Scientist: The target is thioredoxin from Chitinophaga: MPNEKIIILNDANFDREVLGRATNVLVQFWAPWSPPCRLVSPMVDALADEFSGKVVMGRLNVEVSLRVTEQYQVRGVPTLILFKNGGIVDRKTGVANQSALSNFIYRHLEL

The starting minibinder is: MPRVRVTAFIAPSGHLVVVFELERDPSRGRPPEIVYFQVFRGPDLGDVELVRREIEAGLEEVARR

Predicted starting complex, target first:
């Protein structure tokens, strides 16, 4: 079942939903024809639950959202980009396990 | 030693999608950890030399990884 906490992003809503927020936003760049994305997507689902209230999660299909994909120079998928206050904080490319993805986010949170 | 598998297809949007898969060690049986790609809009496909040049550059870049 799709995770209802994850925002479906596209070229039309990206600026509002990602750049226009004061909170942390994690964006998963993905494509249906990328087998490693199938490994990462369920991990992002779990991260949306884990970081509920602290990080907003979004998912963007690179095949159909070309403006954003080109703007952030995403040339491989899966790619995760963490945004805060409209700016890039960090990015991570390729498959990683759940613990690594969780730590990738946590190291940028103020605790 | 690295091999790059290149696949190209037309998506329902009319875009040409070119996918590059770097296979570092196929004997291990592990799937690639990342898929590289290019997307060309339909109007750009008429510029064959641009498309060819971009694909060749992408292949060279992926092969260096």

Colleague: All structures and outcomes here are predicted rather than measured, and real binding may differ.

Scientist: What do the binder mutations A11R/H15R/Y36W do to binding?

Colleague: Predicted binding becomes much weaker. Arg11 gains a salt bridge to target Glu63, Arg15 keeps the histidine's contacts, and position 36 moves from target Gly76 to Arg75. However, binder Glu33 loses its backbone hydrogen bond to target Val95, and binder Ile34 leaves target Gly76 and Val77, which may outweigh the gain.

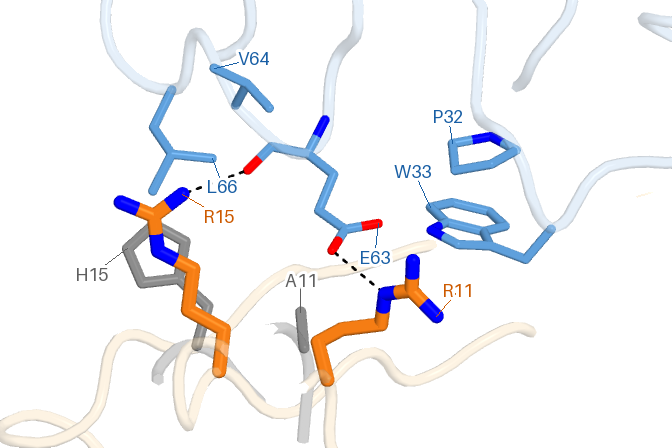
H15R and A11R near target Glu63, Val64 and Leu66, with old side chains gray, new ones orange and target residues blue. Only one of the repeated predictions is pictured each time, with dashes for its possible hydrogen bonds; the text goes by what most predictions agree on, which may be fewer bonds.

Scientist: With only E33K/F37S/R41K changed from the start, would binding stay the same?

Colleague: No, it is expected to drop sharply, and no reliable pose emerges. Binder Phe37 normally nestles among target Trp33, Val62, Thr69 and residues 74 to 77. Serine would leave that pocket mostly empty, though the other mutations may contribute.

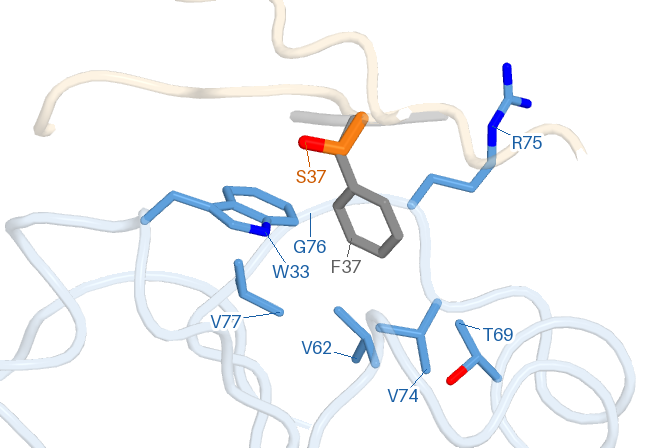
F37S overlaid on the earlier pose, among target Trp33, Val62 and Val74.

Scientist: Suppose I claim I34P/V39I/E60R binds better than the start. Do you agree?

Colleague: I disagree; it is predicted to bind far worse, with its placement uncertain. Ile34 lay against target Gly76, Val77 and Gly94, between two binder residues that hydrogen-bond to the target backbone. Proline might distort that stretch.

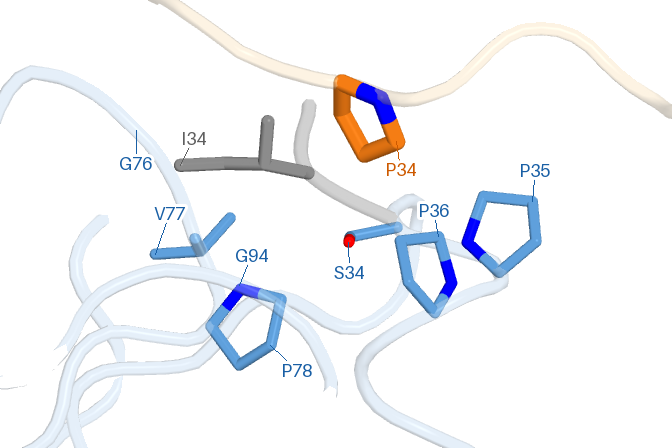
I34P overlaid on the earlier pose, beside target Gly76, Val77 and Gly94.

Scientist: Is V17P/Y36E/F37Y worth making?

Colleague: Probably not; predicted binding falls steeply, leaving no dependable structure. Proline could disrupt the binder strand where Val17 touched target Trp33 and Glu63. Glu36 removes an aromatic ring from target Gly76, and Tyr37 would bring a hydroxyl into a largely nonpolar pocket.

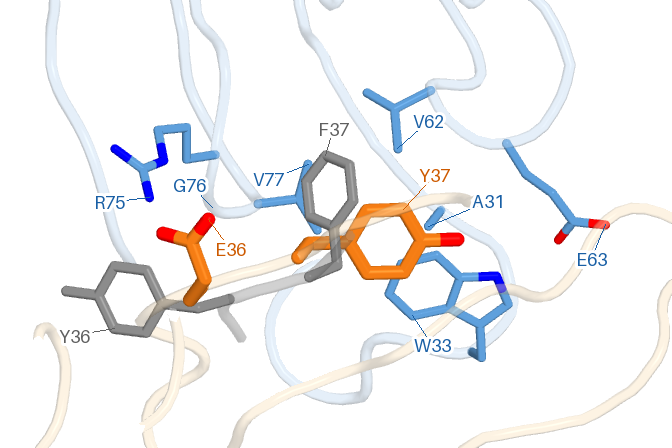
F37Y and Y36E overlaid on the earlier pose, near target Trp33, Val62 and Gly76.

Scientist: What's the verdict on F9V/F37W/E61W?

Colleague: Unfavourable, with much weaker predicted binding and an unsettled pose. Valine shrinks a side chain that rested on target Trp33, and Trp61 cannot keep the salt bridge to target Arg75. Tryptophan may also be too bulky to replace binder Phe37.

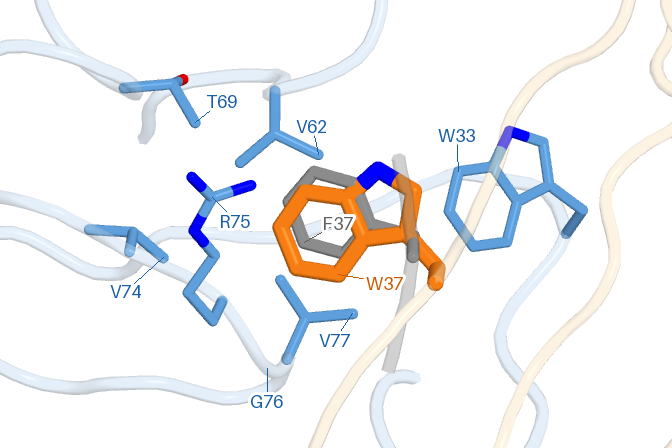
F37W among target Trp33, Val62, Thr69 and Val74.

Scientist: Does V19T/E33P/Y36W/G58R tighten or loosen the modelled complex?

Colleague: It tightens it, and this candidate becomes the working design. Pro33 keeps the backbone hydrogen bond to target Val95 and adds packing against target Pro36, perhaps also stiffening the binder loop. Trp36 covers target Arg75 as well as Gly76, and Thr19 still touches target Trp33. Arg58 leans on target Arg75 despite their like charges. Broader packing may explain the gain, but no single mutation can be credited.

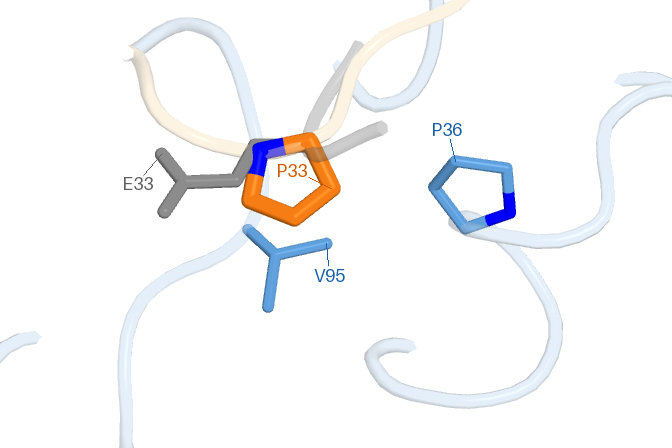
E33P beside target Pro36 and Val95.

Scientist: How does S13Q/V39G/R58K/E61T affect this working design?

Colleague: Computed binding becomes far weaker, and the binder cannot be placed reliably. Ser13 hydrogen-bonded to target Glu63, Val39 touched target Leu66, and Arg58 and Glu61 met target Arg75. Glycine removes that valine's packing and may destabilize its strand, while threonine cannot form glutamate's salt bridge.

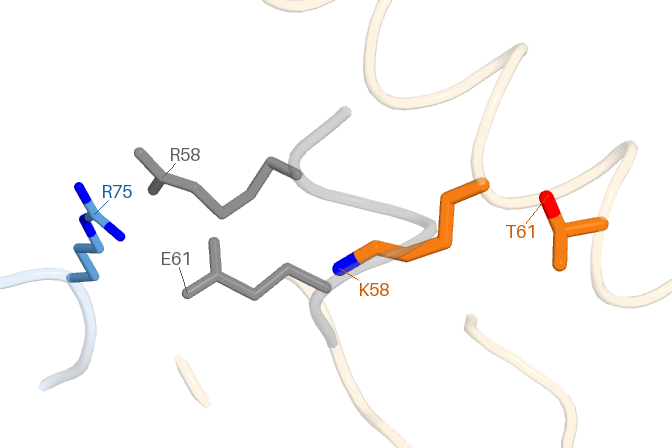
R58K and E61T overlaid on the earlier pose, near target Arg75.

Scientist: If P2A/A11R/I34V were the only difference, would binding hold steady?

Colleague: No, it is predicted to increase, so these mutations carry forward. Arg11 adds a salt bridge to target Glu63, although binder Ser13, His15 and Val17 lose their contacts with that residue. Val34 still fits against target Gly76, Val77 and Gly94, ceding target Thr93 to binder Trp36. Position 2 makes no lasting contact either way. The new charge pair is a plausible contributor.

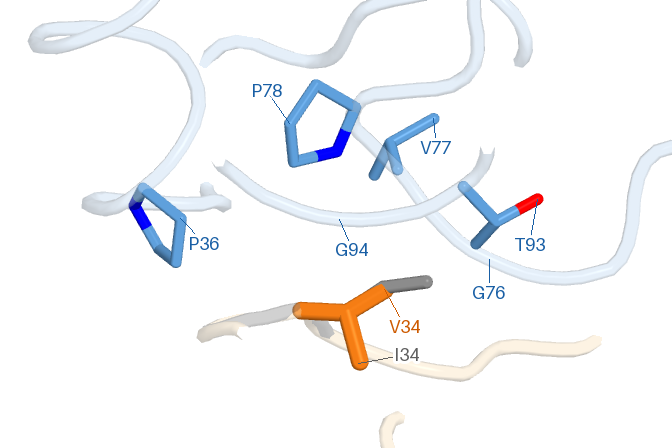
I34V near target Gly76, Val77, Thr93 and Gly94.

Scientist: Claim: V17F/V34N/W36N/R41V beats the working design. Agree or disagree?

Colleague: Disagree; modelled binding is far worse, in a different pose. Phe17 reaches target Ala31 and Glu63 besides Trp33, and binder Asn36 hydrogen-bonds to the backbone of target Val95. But positions 34 and 36 give up their packing around target Gly76, and position 41 leaves target Leu66 and Glu70. The new contacts apparently cannot compensate.

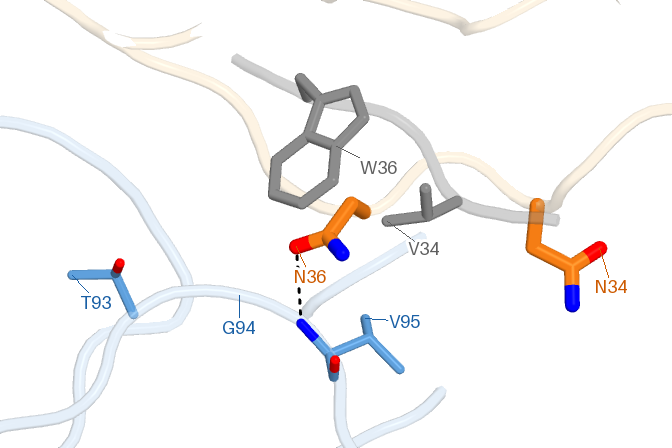
W36N and V34N near target Thr93, Gly94 and Val95, with the old binder overlaid on the new pose.

Scientist: Would R11A/W36Y/P43E be worthwhile?

Colleague: Probably not; binding is predicted to fall. Ala11 loses the salt bridge to target Glu63, although binder Ser13, His15 and Val17 regain their contacts there. Tyr36 touches target Gly76 but misses Arg75 and Thr93, and binder position 43 stays off the interface. This suggests that Arg11, Trp36 or both help the working design.

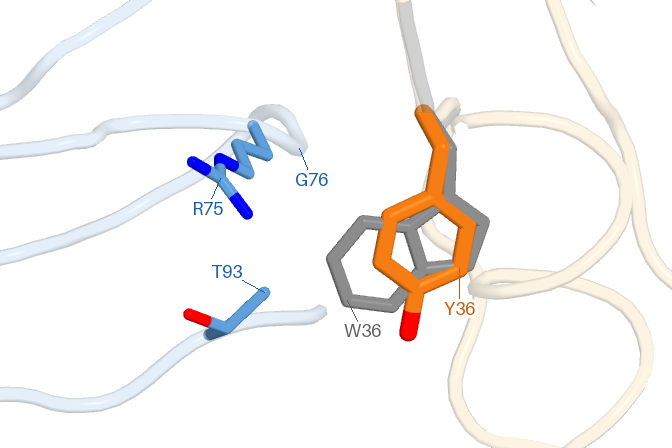
W36Y beside target Arg75, Gly76 and Thr93.

Scientist: And your verdict on R11Y/P33V/F37A?

Colleague: Unfavourable: expected binding is much weaker, with no trustworthy pose. Alanine cannot fill the pocket beside target Trp33, tyrosine lacks the charge to pair with target Glu63, and valine replaces the ring that met target Pro36. Any of these could matter.

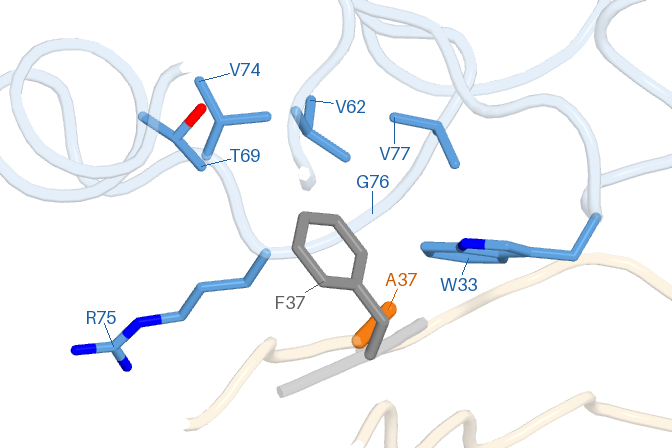
F37A overlaid on the earlier pose, among target Trp33, Val62 and Val77.

Scientist: Is the modelled complex tighter or looser with F9Y/R11M/R41M?

Colleague: Much looser, and its geometry is uncertain. Neutral methionines cannot reproduce the arginines' salt bridges to target Glu63 and Glu70, and Tyr9 adds a hydroxyl to the ring that lay on target Trp33. A poorer match to the acidic patch is one possible cause.

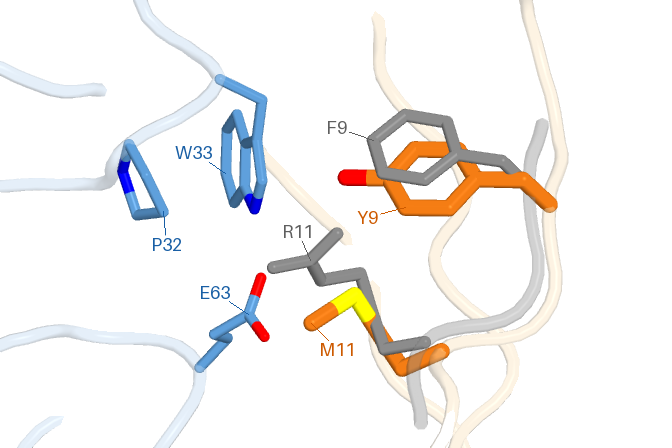
R11M and F9Y overlaid on the earlier pose, near target Trp33 and Glu63.

Scientist: What consequence does V39I/R41K/E61S have?

Colleague: Essentially none for predicted binding, so the working design stays. Lys41 keeps touching target Leu66 but loses the bridge to target Glu70, and Ser61 loses the one to target Arg75. Ile39 contacts target Glu63 as well as Leu66. Either those bridges contribute little, or the extra packing offsets their loss.

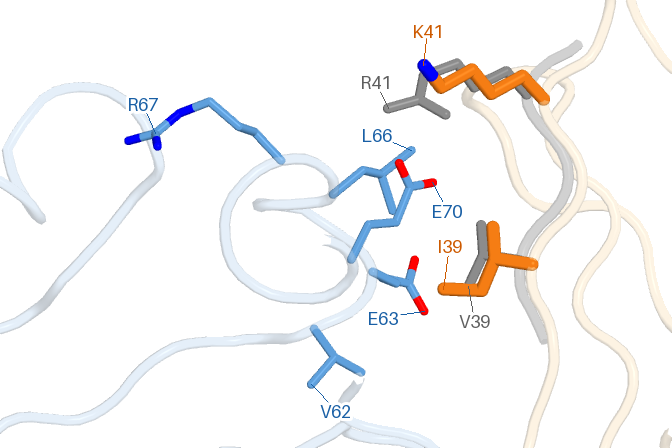
V39I and R41K near target Glu63, Leu66 and Glu70.

Scientist: Would binding remain the same with just H15R/G29P/R65Q?

Colleague: No, it rises in the prediction, making this candidate the working design. His15 only rested on target Leu66, whereas Arg15 also hydrogen-bonds to the backbone of target Glu63 and Val64, as suits a long side chain rich in donors. Pro29 and Gln65 make no stable target contact but could act indirectly. A11R, H15R and Y36W, unfavourable together in the first candidate, are now all present, so their surroundings seem to matter.

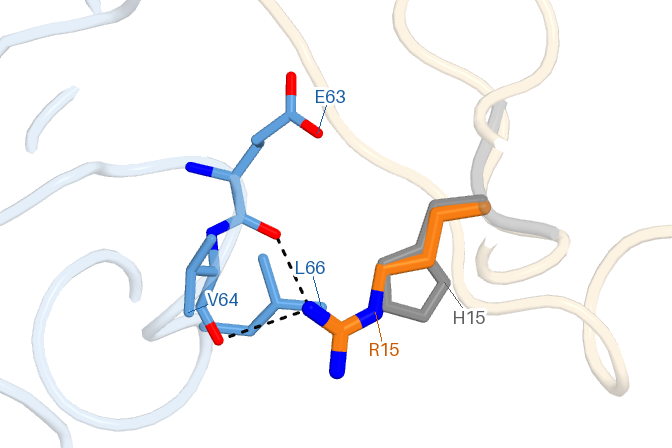
H15R beside target Glu63, Val64 and Leu66.

Scientist: Would you agree or disagree that M1R/R30P/R41P improves on that?

Colleague: Disagree; it is expected to bind far worse, and the pose shifts. Pro41 loses both target Leu66 and Glu70. Binder Arg15 also lets go of target Val64, and binder Val39 of target Glu63, suggesting that this whole edge loosens. Positions 1 and 30 have no persistent contact before or after.

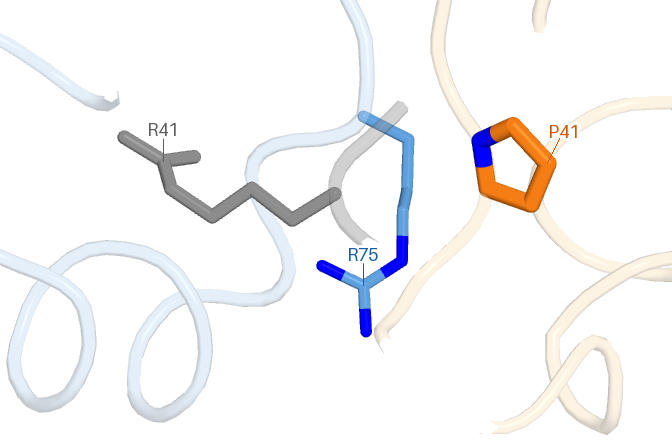
R41P with target Arg75, the old binder overlaid on the new pose.

Scientist: I'm wondering about R41K/R58Q/E61D. Worth it?

Colleague: Probably not; a large fall in binding is predicted. Gln58 and Asp61 both lose target Arg75, and Lys41 now misses target Leu66 as well as Glu70. Binder Arg15 and Val39 again lose target Val64 and Glu63, respectively. Since an earlier candidate tolerated R41K and a change at 61, the combined losses are a likelier cause than lysine alone.

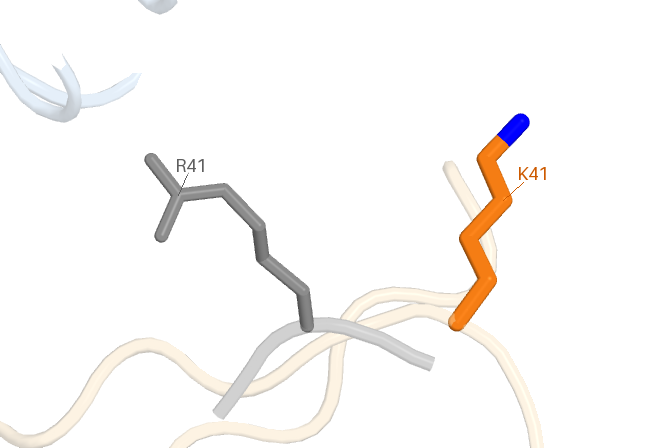
R41K, with the old binder overlaid on the new pose.

Scientist: Which design comes out best overall?

Colleague: The one combining V19T/E33P/Y36W/G58R, P2A/A11R/I34V and H15R/G29P/R65Q, predicted to bind far better than the start: MARVRVTAFIRPSGRLVVTFELERDPSRPRPPPVVWFQVFRGPDLGDVELVRREIEARLEEVARQ

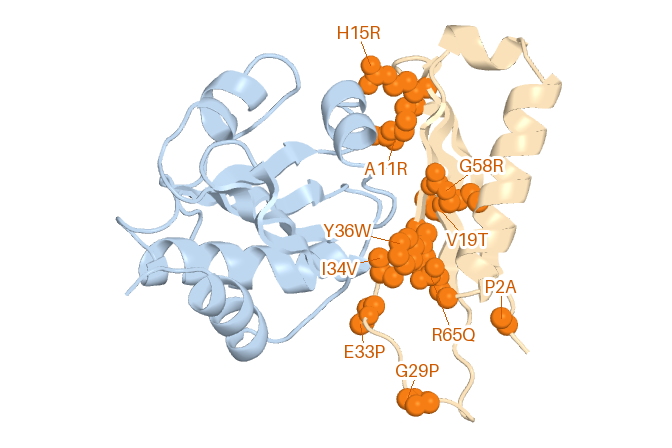
The final complex, with the target pale blue, the binder pale orange and side chains that differ from the start as orange spheres.

Scientist: So what does this target want from a binder?

Colleague: The predictions favor backbone hydrogen bonds from binder positions 33, 35 and 37 to target Val95, Val77 and Arg75, with Phe37 filling the pocket beside target Trp33. Along that binder stretch they favor proline at 33, compact nonpolar side chains at 34 and 35, and tryptophan at 36. Binder Phe9, Val17 and Thr19 complete the packing around target Trp33.

Near target Glu63 and Leu66, they favor binder arginines at 11 and 15 in this background, valine or isoleucine at 39, and a long side chain at 41 that stays against target Leu66. The salt bridges to target Glu70 and Arg75 appear more negotiable.

They argue against replacing binder Phe37, putting proline at 17, 34 or 41 or glycine at 39, and shedding the contacts at 41, 58 and 61 together. Each warning is an inference, because these mutations always come in groups.